Minibinder mutants against anaerobic ribonucleoside-triphosphate reductase activating protein

The target was the anaerobic ribonucleoside-triphosphate reductase activating protein from Gammaproteobacteria.

Target sequence: MDSGVFFTQEAEDKIIADLNDTRIKRRGLSLSGGDPLHPANVPHILKLVKRVREECPGKDIWVWTGYTLDELDDAQREVTQYIDTLIDGKYEQDKRDLNLEWRGSSNQIIHRFTEL

Starting binder sequence: MVEEFDVKVFLDSENPKGVIGKIEYDEEKNELIITYEDDGEEKKVILDDYFVPGIYKMLKKNSKLKDKPLARVFISEKGEVLAPIILDYEEEN

Here is the predicted structure of the unmutated complex.
Amino acid sequence: MDSGVFFTQEAEDKIIADLNDTRIKRRGLSLSGGDPLHPANVPHILKLVKRVREECPGKDIWVWTGYTLDELDDAQREVTQYIDTLIDGKYEQDKRDLNLEWRGSSNQIIHRFTEL
Amino acid sequence: MVEEFDVKVFLDSENPKGVIGKIEYDEEKNELIITYEDDGEEKKVILDDYFVPGIYKMLKKNSKLKDKPLARVFISEKGEVLAPIILDYEEEN
């Protein structure tokens, strides 16, 4: 298993500094790879998203995951309380649709947690 | 089809300032290919997971921001891509 997501404190600090950089404005943070919600990554991702909410006002947070929202355990779901958008589900080649925004196949669902 | 996007690659152990690399999307294989130079050698890392189409579409939407890195990618000492951090730039208007 190769999750691809492993945040050191130094990497976390750089992410926060980048989000607060006034010279290069960023809308927010997008997390992909890994999976961000893989159980081994959840403690680190939770710490990161909480810190963004506390230290980076006005920035949105997006997460891509291969899990579906309904199958998340309590720890995974706690992460979703701190993000704006979750795109769930695994890419499926037979449902590929190049016209979809933010995802590659029609089984993947966009969940918006922040009302506009 | 293959499209290229600029990225800034941060090497976890040897290059804290980062280097400029390229991300290419291979539509047929559903892969992102990251190419960068490390210590005079060209290196390649392949992402081939379910989140790849989402990353590609975010990169493509932001590709009109010329002369800026579109993404920051952290690569471990083992040559593994840590979670790609794709940061949208805020549009002025």

Every structure and binding outcome here came from computation rather than experiment.

The first mutant had histidine in place of binder Tyr50 and valine in place of Phe74; its predicted classification was affinity-neutral. Loop residue Tyr50 had hydrogen-bonded to target Asp35 and rested against Gly66, Lys90 and Tyr91, whereas histidine kept only Lys90. Val74 merely grazed target Phe6. The contacts did not explain why these losses were tolerated, and the starting design was kept.

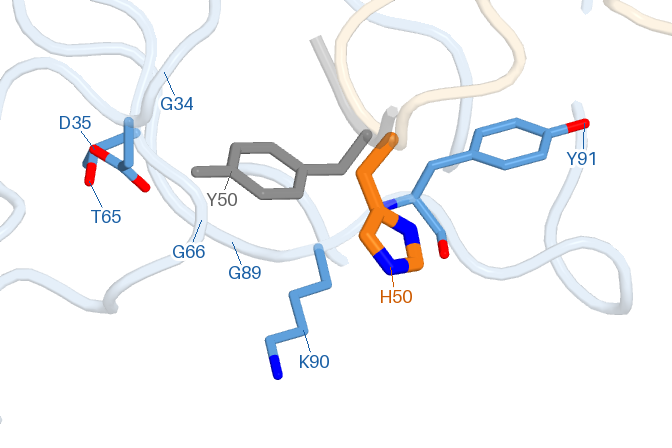
Histidine (orange) in place of Tyr50 (gray), with target residues including Asp35, Lys90 and Tyr91 in blue. Dashes in these pictures mark polar contacts in a single prediction; the text goes by what most predictions agree on, which may be fewer bonds.

With tryptophan in place of Gly54 and asparagine in place of Tyr89, the binder was predicted to bind far worse. Helical Gly54 had lightly touched target Trp64, Trp102 and Arg103, while Tyr89 brushed target residues 24 to 27. The mutant could not be placed reliably, so crowding by tryptophan was only a possible cause.

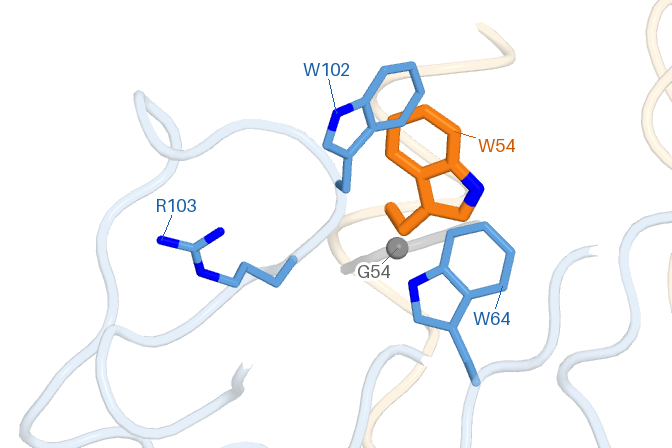
Position 54, where tryptophan replaced glycine, with target Trp64, Trp102 and Arg103.

For the mutant with tryptophan in place of Phe51 and alanine in place of Asp88, predicted affinity stayed level. The larger loop ring added target Trp64 to its contacts with Ser32 and Gly33. Alanine lost a salt bridge to target Arg27 but kept the backbone hydrogen bond. Gain and loss may have cancelled.

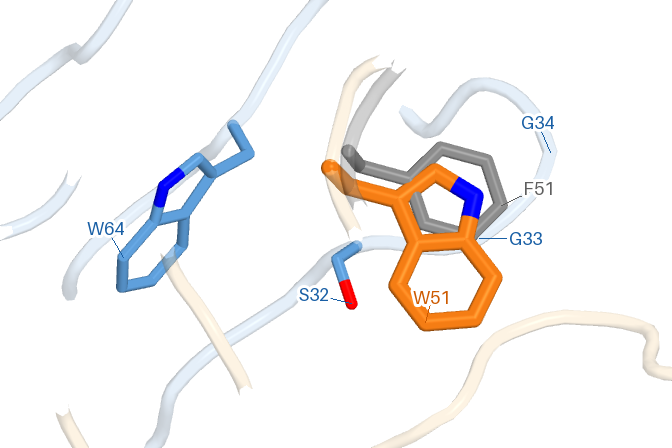
Tryptophan in place of Phe51, with target Ser32, Gly33 and Trp64.

Lysine in place of Glu80, with methionine in place of Leu87, was classed as affinity-neutral in the prediction. Loop position 80 made no lasting contact either way. Strand position 87 traded target Arg26 and Leu29 for Ser30 and Trp64, including a backbone hydrogen bond to Ser30, apparently an even exchange.

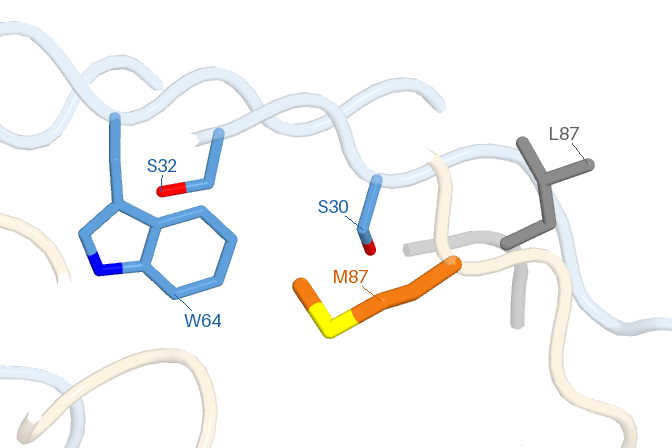
Methionine in place of Leu87, old binder overlaid on the new pose, with target Ser30 and Trp64.

With glutamine in place of Lys57 and threonine in place of Leu87, the binder was expected to bind about the same. From the helix, lysine had hydrogen-bonded to the target backbone at Leu98, Leu100 and Arg103. Glutamine, also a donor, bonded at Leu100 and Trp102. Threonine only skimmed target Gly28 and Leu29, suggesting that leucine had contributed little.

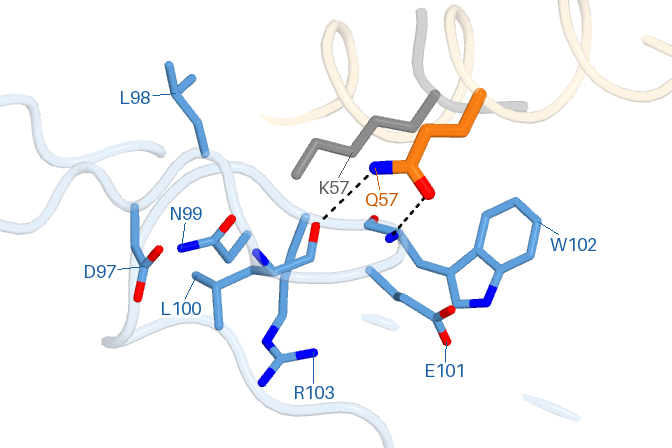
Glutamine in place of Lys57, with target Leu100, Trp102 and Arg103.

For tryptophan in place of Glu27 and glutamine in place of Ile86, computed affinity held steady. Loop position 27 lost its salt bridge to target Arg96. Strand position 86 gave up its hydrogen bonds with target Ser30 and lay against Ile15 and Leu29, which perhaps compensated.

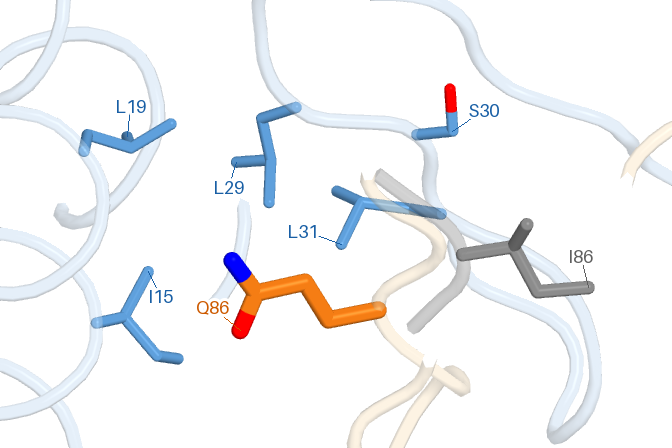
Glutamine in place of Ile86, old binder overlaid on the new pose, with target Ile15, Leu29 and Ser30.

The mutant with leucine in place of Pro84 and tryptophan in place of Leu87 was predicted to be strongly affinity-enhancing, and became the best design so far. Leu84 formed a backbone hydrogen bond with target Ser32, plausibly because leucine has the amide hydrogen that proline lacks. Trp87 kept target Arg26 and Leu29 and spread its broad ring over Ile15, Asp18 and Leu19. Binder Asp49 and Tyr50 also gained bonds to the target backbone. Both replacements were carried forward, their separate contributions unknown.

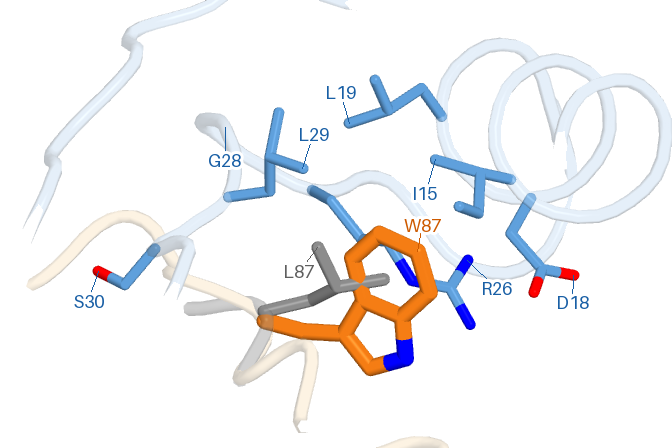
Tryptophan in place of Leu87, with target Ile15, Asp18, Leu19, Arg26 and Leu29.

With arginine in place of Phe10 and isoleucine in place of Phe51, modelled binding was far worse. Strand position 10 swapped packing against target Lys14 for a salt bridge to target Glu10. Phe51 had covered target Ser32, Asp35, Trp64 and Thr65, a patch that isoleucine hardly reached and that may need a flat ring.

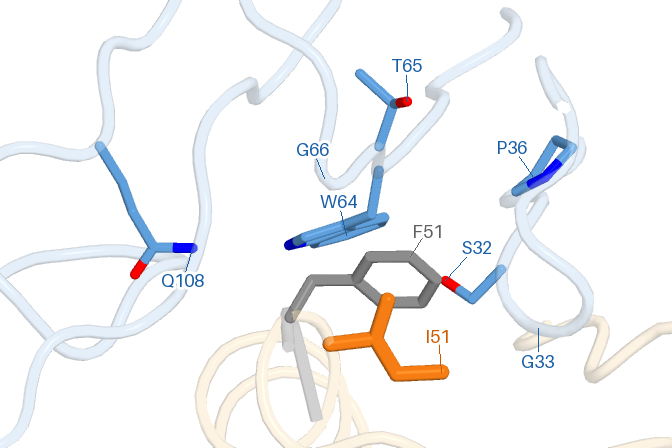
Isoleucine in place of Phe51, with target Ser32, Trp64 and Thr65.

For glutamine in place of Pro16 and histidine in place of Ile86, predicted affinity fell. Gln16 gained a hydrogen bond from its loop to target Thr8, but His86 lost the backbone pairing with target Ser30. The binder shifted and shed its bonds to target Gly34 and Tyr91, so the cost may have been spread across the interface.

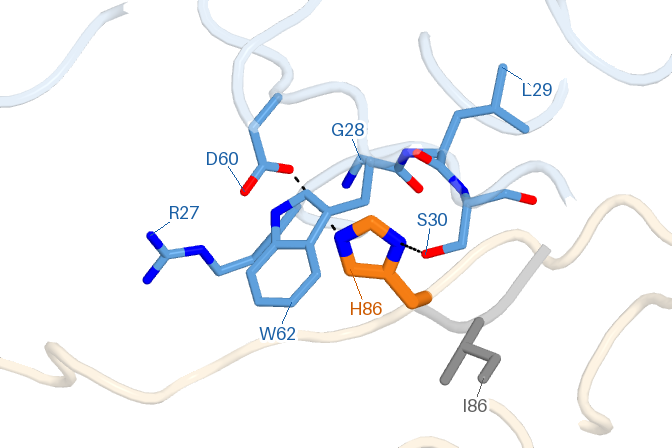
Histidine in place of Ile86, old binder overlaid on the new pose, with target Leu29 and Ser30.

Aspartate in place of Ile55, with leucine in place of Trp87, was computed to be strongly affinity-reducing. Helical Ile55 had lain against target Ser32 and Trp64; aspartate offered only a hydrogen bond to Ser32, and its charge may have been costly to bury. Leu87 lost the hydrophobic contacts with target Ile15, Leu19 and Leu29.

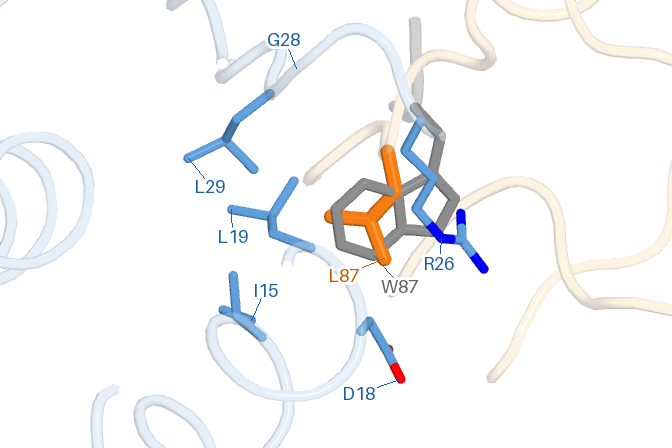
Leucine in place of Trp87, with target Ile15, Leu19 and Leu29.

With glutamate in place of Gly54 and valine in place of Ile55, the binder was expected to bind far worse. These helix positions had faced target Ser32, Trp64 and residues 102 to 104, but the mutant gave no trustworthy complex. Both mutants lacking Gly54 had behaved this way, suggesting little room for a side chain, although neither changed it alone.

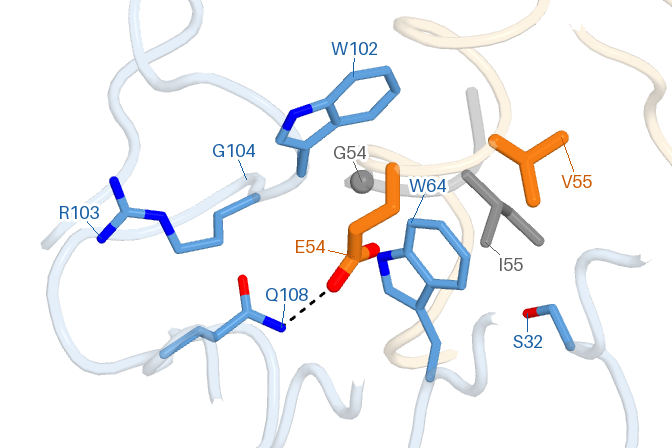
The sites of glutamate in place of Gly54 and valine in place of Ile55, with target Ser32, Trp64 and Trp102.

For tyrosine in place of Glu27 and histidine in place of Trp87, modelled affinity dropped. Tyrosine exchanged the salt bridge to target Arg96 for a backbone hydrogen bond and packing against Arg96 and Leu98. Histidine hydrogen-bonded to target Arg26 but left Ile15, Leu19 and Leu29, probably being too small and polar to cover them.

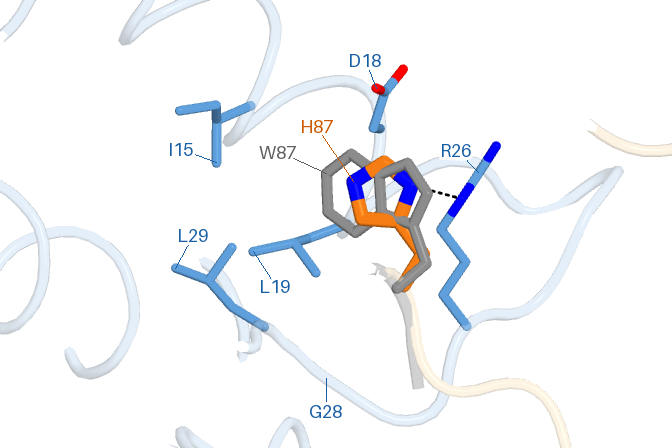
Histidine in place of Trp87, with target Ile15, Asp18 and Arg26.

The mutant with tyrosine in place of both Leu82 and Leu84 was predicted to be affinity-neutral. Tyr82 extended from target Phe6 to Phe7 and Ala11, while the binder shifted and the backbone bond of position 84 moved from target Ser32 to Ser30. The added packing may have offset contacts lost at target Gly33, Gly34 and Arg96. Neither tyrosine was kept.

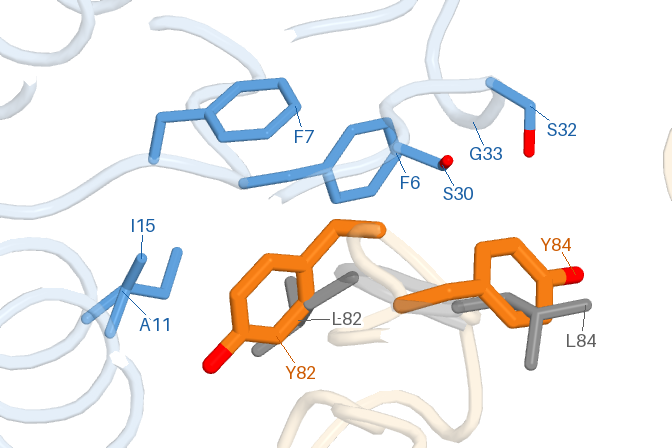
Tyrosines in place of Leu82 and Leu84, old binder overlaid on the new pose, with target Phe6, Phe7 and Ser30.

With tyrosine in place of Pro16 and phenylalanine in place of Lys57, the binder was predicted to bind far worse. Tyr16 settled against target Lys14. Phe57 lay on target Glu101 and Trp102 but could not supply lysine's hydrogen bonds to the target backbone at Asp97, Leu100 and Arg103, a likely source of the loss.

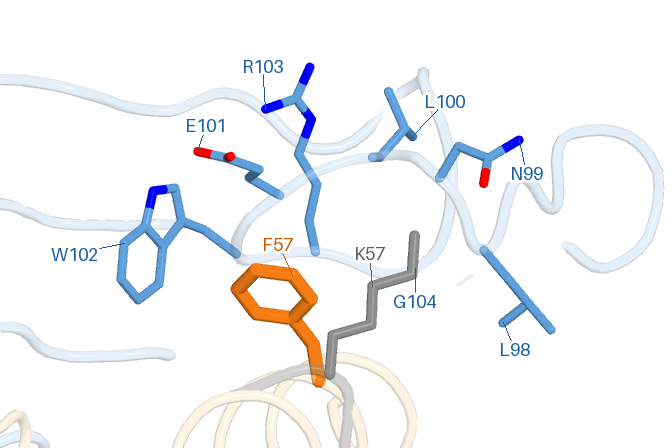
Phenylalanine in place of Lys57, with target Leu100, Glu101, Trp102 and Arg103.

For glutamine in place of Asn30 and serine in place of Leu82, computed affinity rose, making this the best design so far. Strand position 30 leaned on target Tyr91 as before. Leu82 had packed against target Phe6, whereas serine only brushed that region. These contacts did not account for the gain.

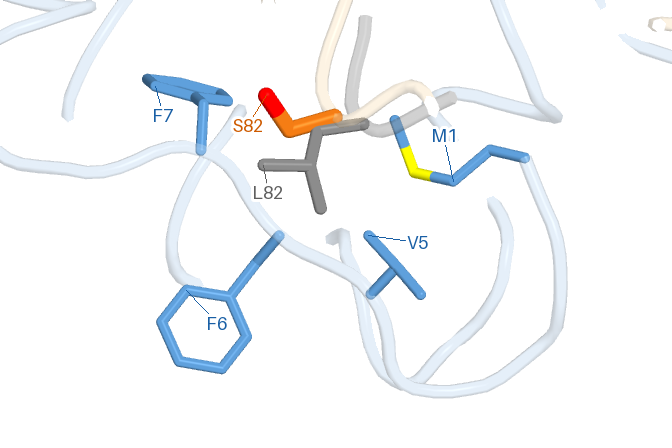
Serine in place of Leu82, with target Val5, Phe6 and Phe7.

Lysine in place of Met58, with leucine in place of Trp87, was predicted to be affinity-reducing. In the helix, lysine kept methionine's contacts with target Trp62, Trp64 and Trp102 but brought a positive charge near target Arg27. Leu87 no longer reached target Ile15. Either change could have contributed.

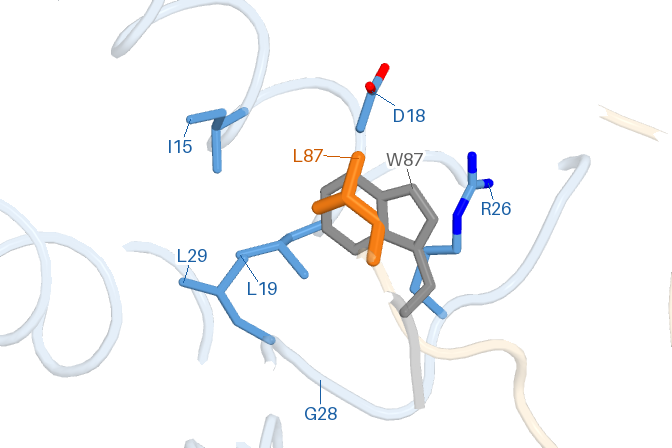
Leucine in place of Trp87, with target Ile15, Asp18, Leu19, Arg26 and Leu29.

With leucine in place of Tyr50 and isoleucine in place of Ser82, modelled binding was far worse. Leu50 stayed against target Lys90 but lost the backbone hydrogen bond with target Tyr91, while Ile82 rested on target Phe6. Contacts with target Ile24, Gly33 and Trp64 disappeared elsewhere, suggesting a poorer overall fit.

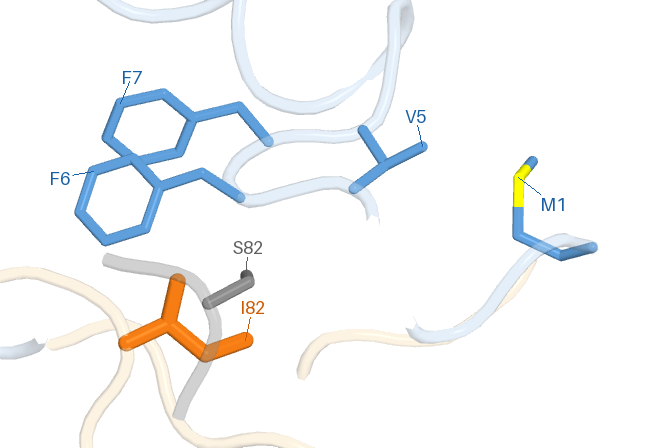
Isoleucine in place of Ser82, with target Val5, Phe6 and Phe7.

For threonine in place of Ile55 and lysine in place of Met58, predicted affinity rose, and both replacements were carried forward. Thr55 gave up target Trp64 but stayed against Ser32 and hydrogen-bonded to it, without aspartate's charge. Lys58 still lay along the three target tryptophans and now hydrogen-bonded to target Ser30. The new bonds may have outweighed repulsion from target Arg27, hinting that the earlier Lys58 mutant had suffered mainly from losing Trp87.

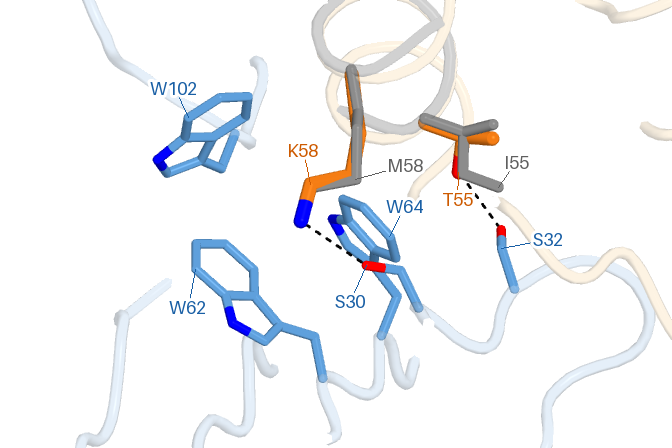
Lysine in place of Met58 and threonine in place of Ile55, with target Ser30, Ser32, Trp62, Trp64 and Trp102.

The mutant with leucine in place of Pro53 and lysine in place of Trp87 was computed to be strongly affinity-reducing. Helix position 53 kept target Gly104 but lost Tyr91. Lys87 formed a salt bridge with target Asp18, yet sat near the like-charged Arg26 and left Ile15, Leu19 and Leu29, probably a poor trade.

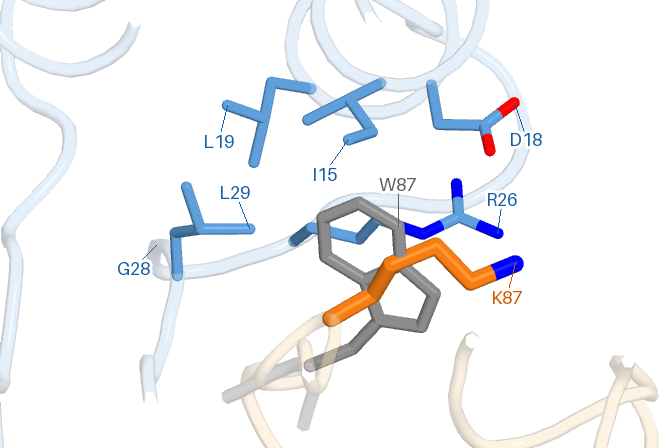
Lysine in place of Trp87, with target Ile15, Asp18 and Arg26.

The best design overall carried Gln30, Thr55, Lys58, Ser82, Leu84 and Trp87. It was predicted to bind far better than the starting design, through a confidently modelled interface.

Final binder sequence: MVEEFDVKVFLDSENPKGVIGKIEYDEEKQELIITYEDDGEEKKVILDDYFVPGTYKKLKKNSKLKDKPLARVFISEKGEVSALIIWDYEEEN

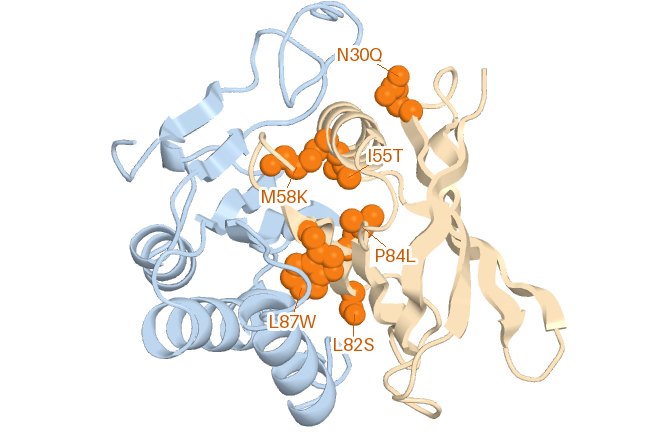
The whole final complex, with the target pale blue, the binder pale orange and side chains that differ from the start as orange spheres.

The predictions favored a binder strand whose backbone at positions 84, 86 and 88 paired with target residues 27 to 32, with leucine rather than proline at 84 and tryptophan at 87 covering target Ile15, Leu19 and Leu29. In the binder's loop, they favored Tyr50 beside target Lys90 and Tyr91, and an aromatic ring at 51 against target Trp64. In its helix, the preferred combination was glycine at 54, threonine at 55 for target Ser32, a hydrogen-bond donor at 57 for the target backbone, and a long side chain at 58 that could lie along the target tryptophans and bond to Ser30. Serine was favored at 82, for no clear reason.

Because replacements came in pairs, each preference remained an inference. With that caveat, the predictions argued against bulky or charged residues at binder position 54, aspartate at 55, phenylalanine at 57, aliphatic residues at 50 or 51, histidine at 86, and any of leucine, histidine or lysine in place of Trp87.